Q: The target is the allergen Tha p 1 from Thaumetopoea pityocampa: GETYSDKYDTIDVNEVLQSERLLKGYVECLLDKGRCTPDGKELKDTLPDALEHECSKCTEKQKSGADTVIRHLVNKRPELWKELAVKYDPENIYQERYKDRLESVKEH

The starting design is an 86-residue minibinder: GLTEEEITMYAIQDILDDLREALEEDTDEDVLIYIRHFFLVFKDSPELKDALIYLLEQMMIVVKNAKDFSEEVYEEAEELFEEAKR

The predicted pose of the binder on its target:
Amino acid sequence: GETYSDKYDTIDVNEVLQSERLLKGYVECLLDKGRCTPDGKELKDTLPDALEHECSKCTEKQKSGADTVIRHLVNKRPELWKELAVKYDPENIYQERYKDRLESVKEH
Amino acid sequence: GLTEEEITMYAIQDILDDLREALEEDTDEDVLIYIRHFFLVFKDSPELKDALIYLLEQMMIVVKNAKDFSEEVYEEAEELFEEAKR
Repeated sequence: GETYSDKYDTIDVNEVLQSERLLKGYVECLLDKGRCTPDGKELKDTLPDALEHECSKCTEKQKSGADTVIRHLVNKRPELWKELAVKYDPENIYQERYKDRLESVKEH
Repeated sequence: GLTEEEITMYAIQDILDDLREALEEDTDEDVLIYIRHFFLVFKDSPELKDALIYLLEQMMIVVKNAKDFSEEVYEEAEELFEEAKR
């Protein structure tokens, strides 16, 4: 079926997550607190649809990347996770819908 | 609203401003991660080839003019610039 563009699938999300400068730039783009690079704008434009449809249009690389990012934010950067959740899931619909999956990624 | 080209050019200016800060605040290793990252963001999009060439040319200028010139960072930016032109 139809998928989102794979143009940016070469990006190593682990490098982004380990770089405070890169991570800050993308988070500020997503929160409308900074300008977006081309890939950041694609992410921002795609994110609401991906949340609504359980990433059904994501490539396999995008699904794997999303899992990696969610695990990192939930476990290592909960403050950023909270800010993003306030913006993109203000009514807690997606966290409730996907709560078993979110519990499975949490570390003690 | 802004055209796609205008959005790209504003993004390039923000990338260059962050590079200037990174050259003052970050290690060479982190600066190299930053430069390589944006090379990858731009390189796989044929419509962004001219923007990538411009970005890397400007990155070399920014690195050359940094307060503490790093030959290692400059040589990597130059290598990526030559690769982008192919």

Where do they meet?

A: The binder uses its first two helices and the loops after them. Helix 1 runs past target R35 and T37, and acidic binder residues D18, E21, E25 and D26 form salt bridges with target R21. Helix 2 lays Y34, H37, F38 and V41 across a patch including target Y8, I11, L22 and Y26, and the following loop reaches target K7. All structures and outcomes here are computed, and none is confirmed by experiment.

Q: With the start as our template, the best design so far, what do the binder changes Y10->D and L40->Y do?

A: Predicted binding stays about the same, so neither is kept. In helix 1, D10 lies against target R35 as the tyrosine does and adds a salt bridge, but binder D14 loses its own bridge to that arginine, perhaps an even trade. Position 40 goes from grazing target T10 to having no lasting contact.

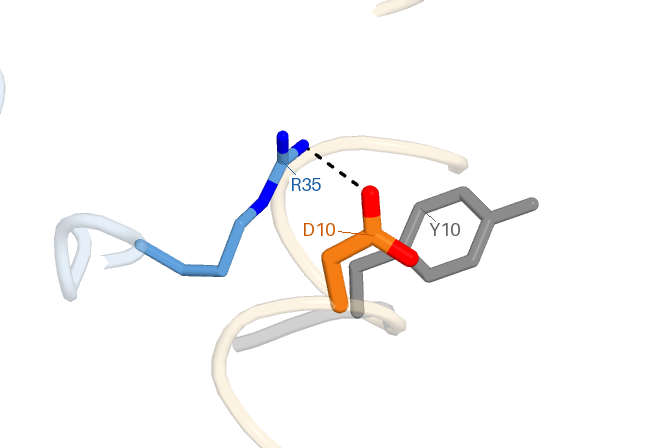
Binder Y10->D is shown beside target R35, with the old side chain gray, the new one orange and the target blue. These views use one predicted model apiece and draw its polar contacts as dashes; the description keeps to bonds found in a majority of the models.

Q: What about A11->L with V41->Y?

A: This variant is predicted to bind far more weakly. Binder L11 keeps target T37 and adds P38, while Y41 in helix 2 trades target I11 for P38. Binder F42 loses P38, and binder I15 loses target T37. Two larger side chains may crowd this stretch, though the pair cannot tell us which matters more.

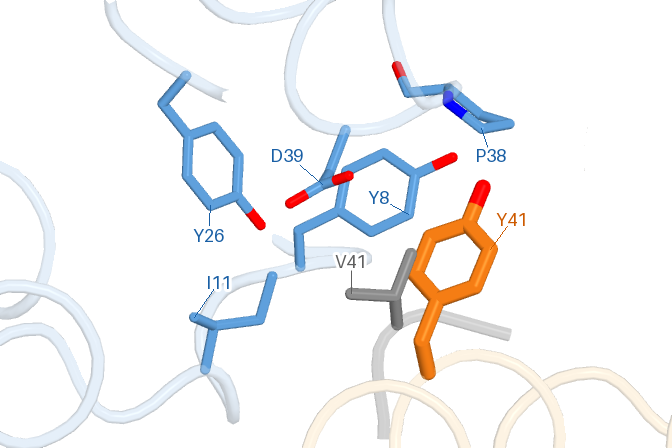
Binder V41->Y is shown among target Y8, I11, Y26, P38 and D39.

Q: And Y10->L alone?

A: It is predicted to strengthen binding slightly, and this variant becomes the template. Leucine rests against target R35 just as tyrosine does, and binder D18 gains packing against target R21. A smaller nonpolar group may fit the arginine's carbon chain more comfortably.

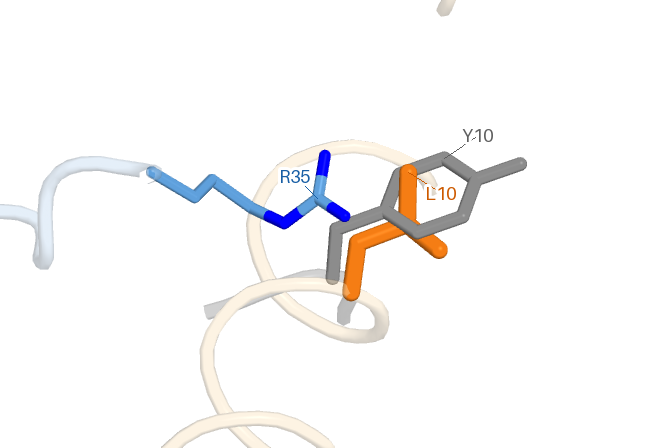
Binder Y10->L is shown next to target R35.

Q: How do K43->A and S45->V fare?

A: They leave predicted binding essentially unchanged, and the template stays. Binder position 43 has no stable target partner either way. In the loop, V45 keeps target K7 and adds Y8, but binder E47 loses its salt bridge to that lysine, which may cancel the extra packing.

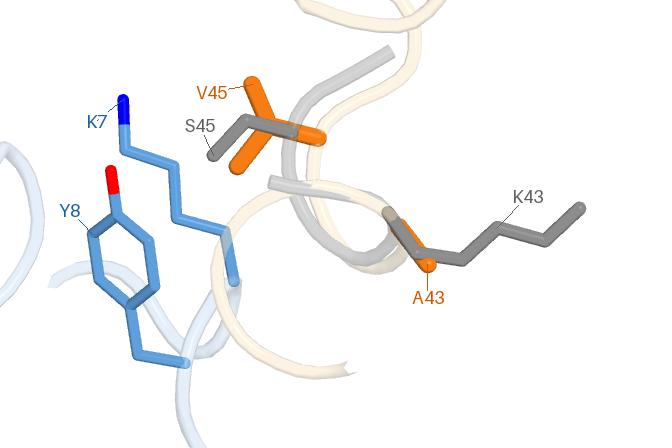
Binder S45->V and K43->A are shown with target K7 and Y8.

Q: What happens with L10->Q and F38->I?

A: Binding is predicted to be about as tight as before, so neither is adopted. Binder Q10 replaces packing against target R35 with a hydrogen bond. The smaller I38 loses target L22 and only brushes T37. New contacts from binder I33 to target E15 and binder L40 to target I11 may compensate.

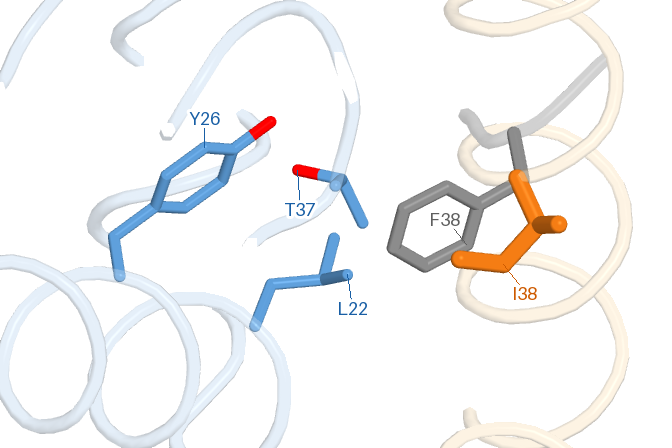
Binder F38->I is shown with target L22, Y26 and T37.

Q: And A22->Y together with D44->H?

A: The pair is predicted to weaken binding greatly. Y22, late in helix 1, still touches target R21, but binder D18 and Y34 both lose hold of that arginine, suggesting that the ring displaces it. In helix 2, H44 keeps the aspartate's hydrogen bond to target T10 and adds packing there.

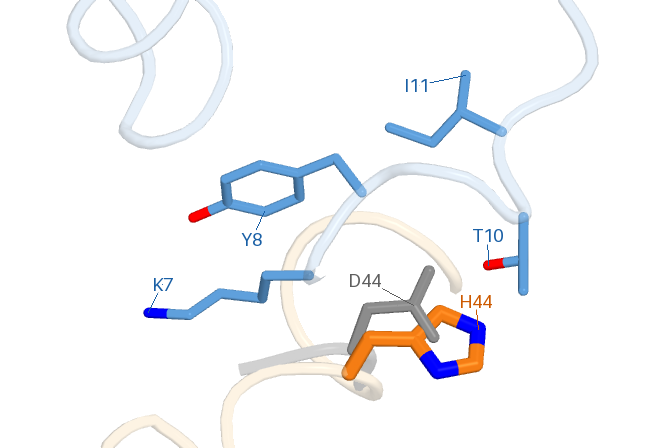
Binder D44->H is shown near target K7, Y8, T10 and I11.

Q: What about A22->W and D44->Y at those positions?

A: Much weaker binding is predicted here too. Binder W22 meets target R21, while binder D18 loses both its packing and its salt bridge there. Binder Y44 lies against target T10 without the old hydrogen bond. At both places, added bulk may be a poor exchange for a polar interaction.

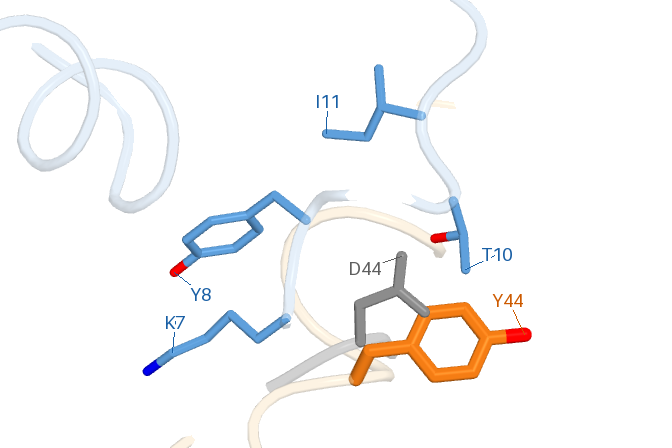
Binder D44->Y is shown near target K7, Y8, T10 and I11.

Q: What do I15->S and D26->Q do?

A: They are predicted to weaken binding sharply. The short, polar S15 gives up isoleucine's contact with target T37. In the loop after helix 1, neutral Q26 offers target R21 a hydrogen bond in place of a salt bridge, and binder D18 and Y34 stop packing against it. Lost packing, lost charge or both could be responsible.

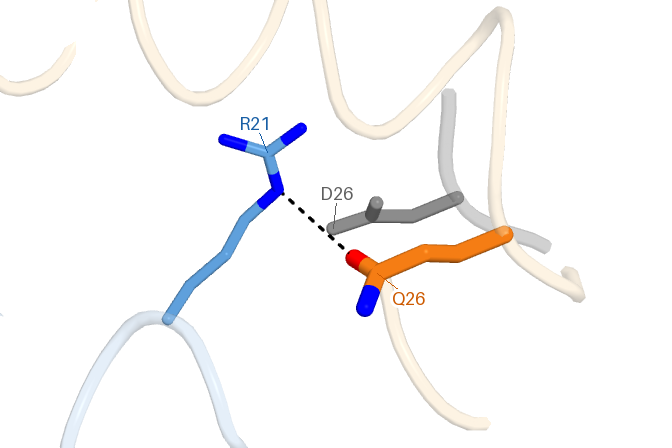
Binder D26->Q is shown beside target R21.

Q: And A22->W by itself?

A: This variant is predicted to bind more weakly. Tryptophan touches target R21 as alanine does, but helix 1 loses packing along its length: D14 against target R35, I15 against target T37 and D18 against target R21. A small residue here probably lets the helix sit close. The drop is milder than with D44->Y included, suggesting that change adds a cost in that pairing.

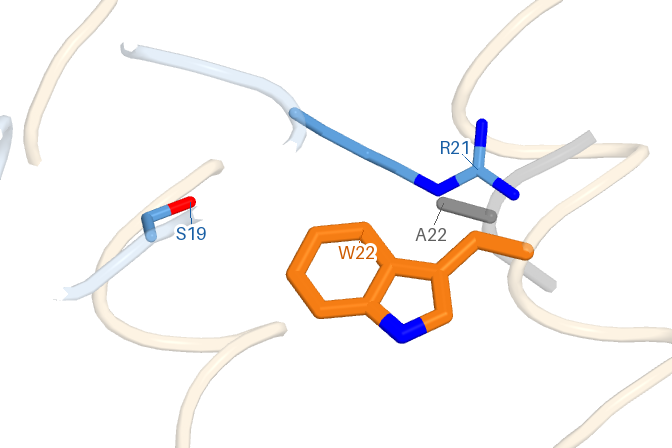
Binder A22->W is shown with target S19 and R21.

Q: What if A11->L is paired with S45->V?

A: Slightly tighter binding is predicted, and both changes join L10 in the template. Where A11 only skims target R35, C36 and T37, leucine settles against T37, although binder I15 loses that contact. Binder position 45 shifts from target K7 to Y8, whose ring suits a nonpolar valine. Neither change earns sole credit, but with leucine tolerated here, V41->Y becomes the likelier cause of the earlier loss.

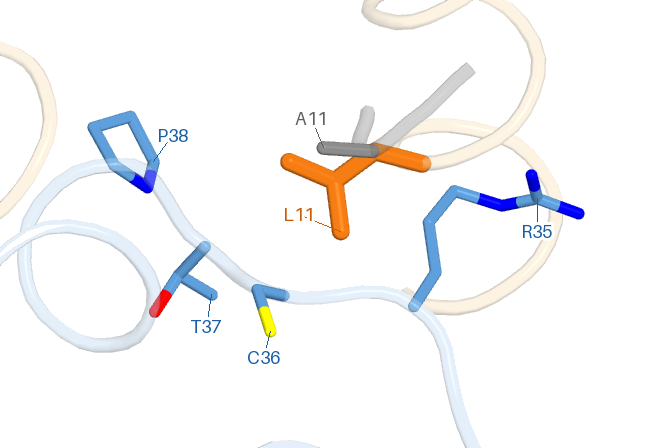
Binder A11->L is shown along target R35, C36, T37 and P38.

Q: How does D18->W compare with that template?

A: It is predicted to weaken binding. The aspartate in helix 1 both packs against target R21 and pairs with its charge, whereas tryptophan lies against target G25 instead. Binder Y34 also loses the arginine. The new contact apparently cannot replace what is given up there.

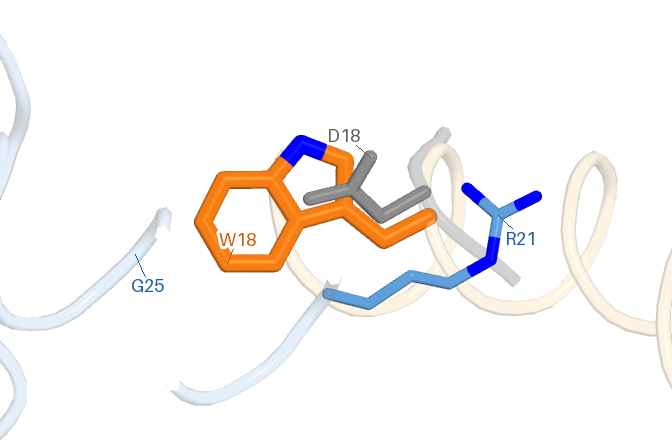
Binder D18->W is shown with target R21 and G25.

Q: What about A22->W with F38->V?

A: A large loss of binding strength is predicted. With W22 against target R21, binder D18 loses its salt bridge and Y34 its packing there. In helix 2, V38 holds neither target L22 nor T37, both of which phenylalanine reaches. Shortening this side chain plausibly compounds the crowding at position 22.

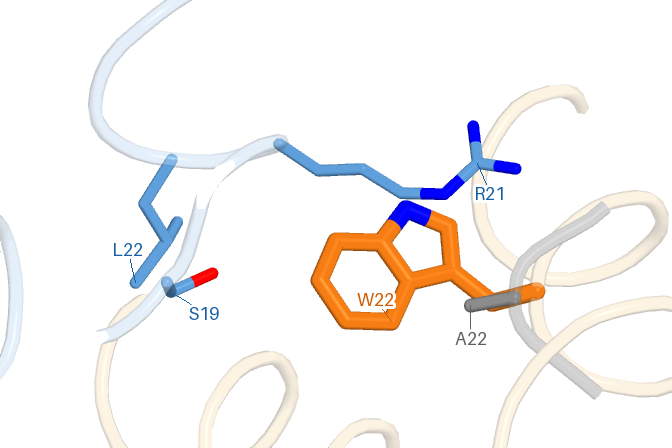
Binder A22->W is shown with target S19, R21 and L22.

Q: And L11->E with V41->H?

A: The variant is predicted to bind much more weakly. Binder position 11 moves from target T37 to R35 and C36, without forming a salt bridge. Binder H41 trades target P38 for I11 and gains a hydrogen bond to D39, while binder H37 loses target I11 and binder F38 loses target T37. Polar groups may fit poorly in these closely packed places.

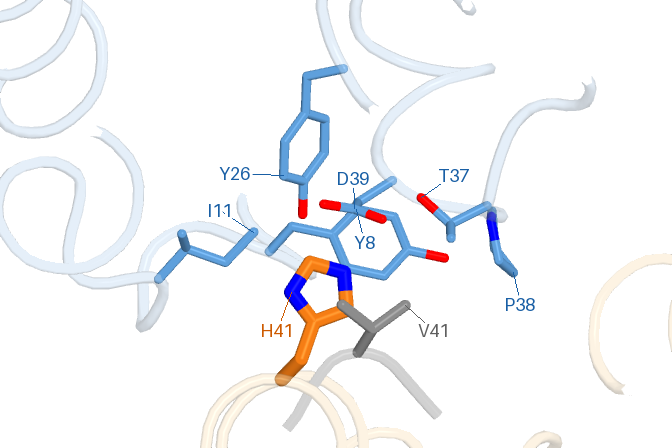
Binder V41->H is shown among target Y8, I11, Y26, T37, P38 and D39.

Q: What comes of L10->D and Y34->I?

A: Predicted binding hardly moves, and the template stands. Binder D10 adds a salt bridge to its packing against target R35. In helix 2, I34 keeps target L22 but lets go of R21, which also loses its bridge to binder D18. A gain at one arginine may offset losses at the other.

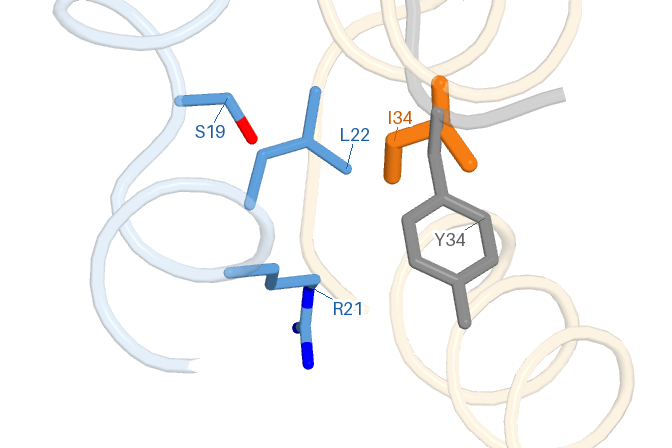
Binder Y34->I is shown with target S19, R21 and L22.

Q: And T8->I with E75->R?

A: No appreciable effect on binding is predicted, and neither is carried forward. Binder positions 8, in helix 1, and 75, in helix 4, lack any lasting target contact before or after, which fits that result.

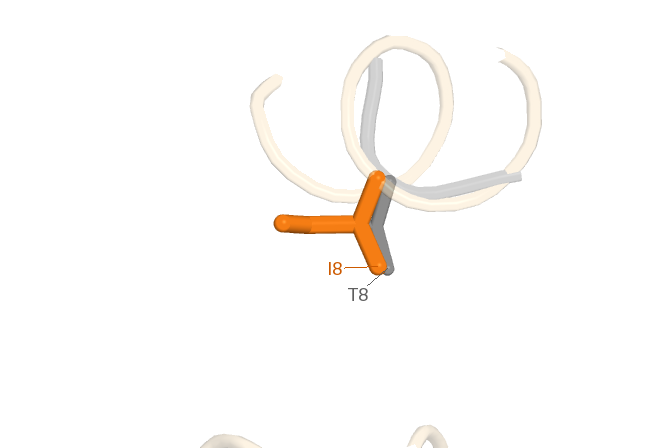
Binder T8->I is shown with no target residue close enough to draw.

Q: What do I7->E and D44->A do?

A: They are predicted to strengthen binding, and both enter the template. In helix 1, I7 only grazes target R35, whereas glutamate forms a salt bridge with it. In helix 2, D44 by now just brushes target K7 and T10, whereas alanine nestles against target K7 and Y8. Charge pairing and a closer fit could each contribute, but their shares cannot be separated.

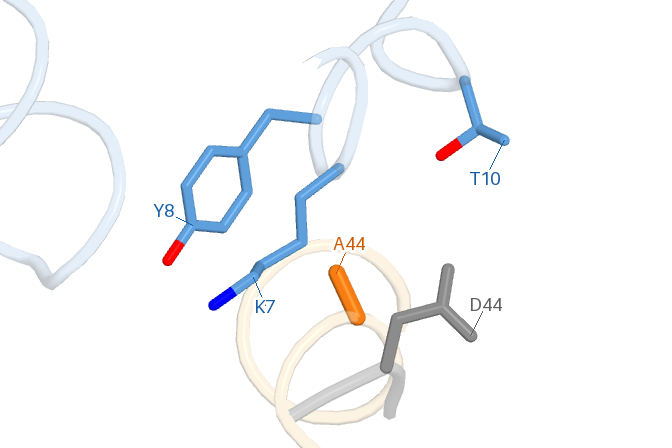
Binder D44->A is shown near target K7, Y8 and T10.

Q: And H37->N?

A: It is predicted to bind about equally well, so histidine stays. Asparagine keeps the hydrogen bond to target Y26 and the contact with L22, but loses packing against target I11 and Y26. The retained bond may be what counts, or new contacts, including a salt bridge from binder R36 to target E15, may make up the difference.

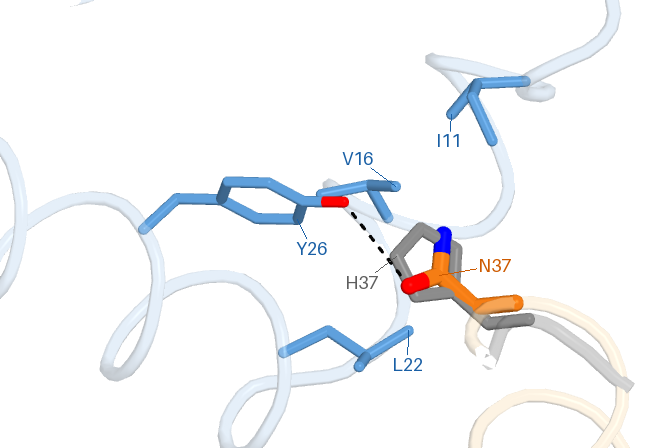
Binder H37->N is shown with target I11, V16, L22 and Y26.

Q: Which design comes out best overall?

A: The one carrying I7->E, Y10->L, A11->L, D44->A and S45->V. It is predicted to bind far more tightly than the start, and its interface is modelled with confidence. Its sequence is: GLTEEEETMLLIQDILDDLREALEEDTDEDVLIYIRHFFLVFKAVPELKDALIYLLEQMMIVVKNAKDFSEEVYEEAEELFEEAKR

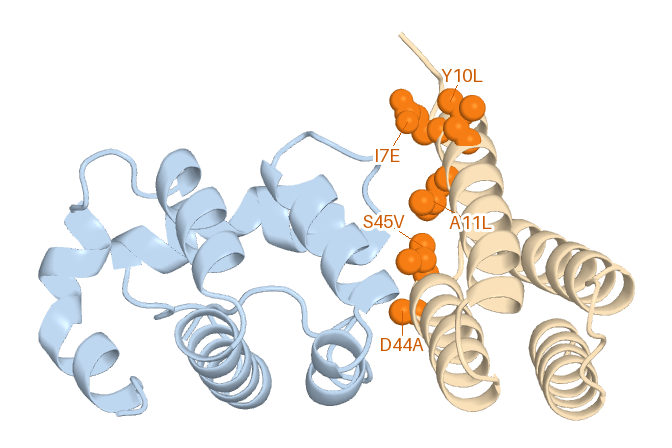
The final complex is shown with the target pale blue, the binder pale orange and side chains that differ from the start as orange spheres.

Q: So what does this target want from a binder?

A: The predictions favor acidic side chains around its two arginines: binder D18, E21, E25 and D26 for target R21, and binder E7 and D14 for target R35. They also favor leucines at binder positions 10 and 11 against target R35 and T37, though position 10 accepts polar residues in some pairings, and compact nonpolar residues at binder positions 41, 44 and 45 against target P38, D39, K7 and Y8. Binder Y34, H37 and F38 cover target L22 with some latitude, and both residues seen at position 37 hydrogen bond to target Y26.

The clearest things to avoid are a bulky ring at binder position 22 and tryptophan in place of D18. On the evidence of paired changes only, the predictions also disfavor rings at binder positions 41 and 44, glutamate at 11, serine at 15, glutamine at 26 and valine at 38.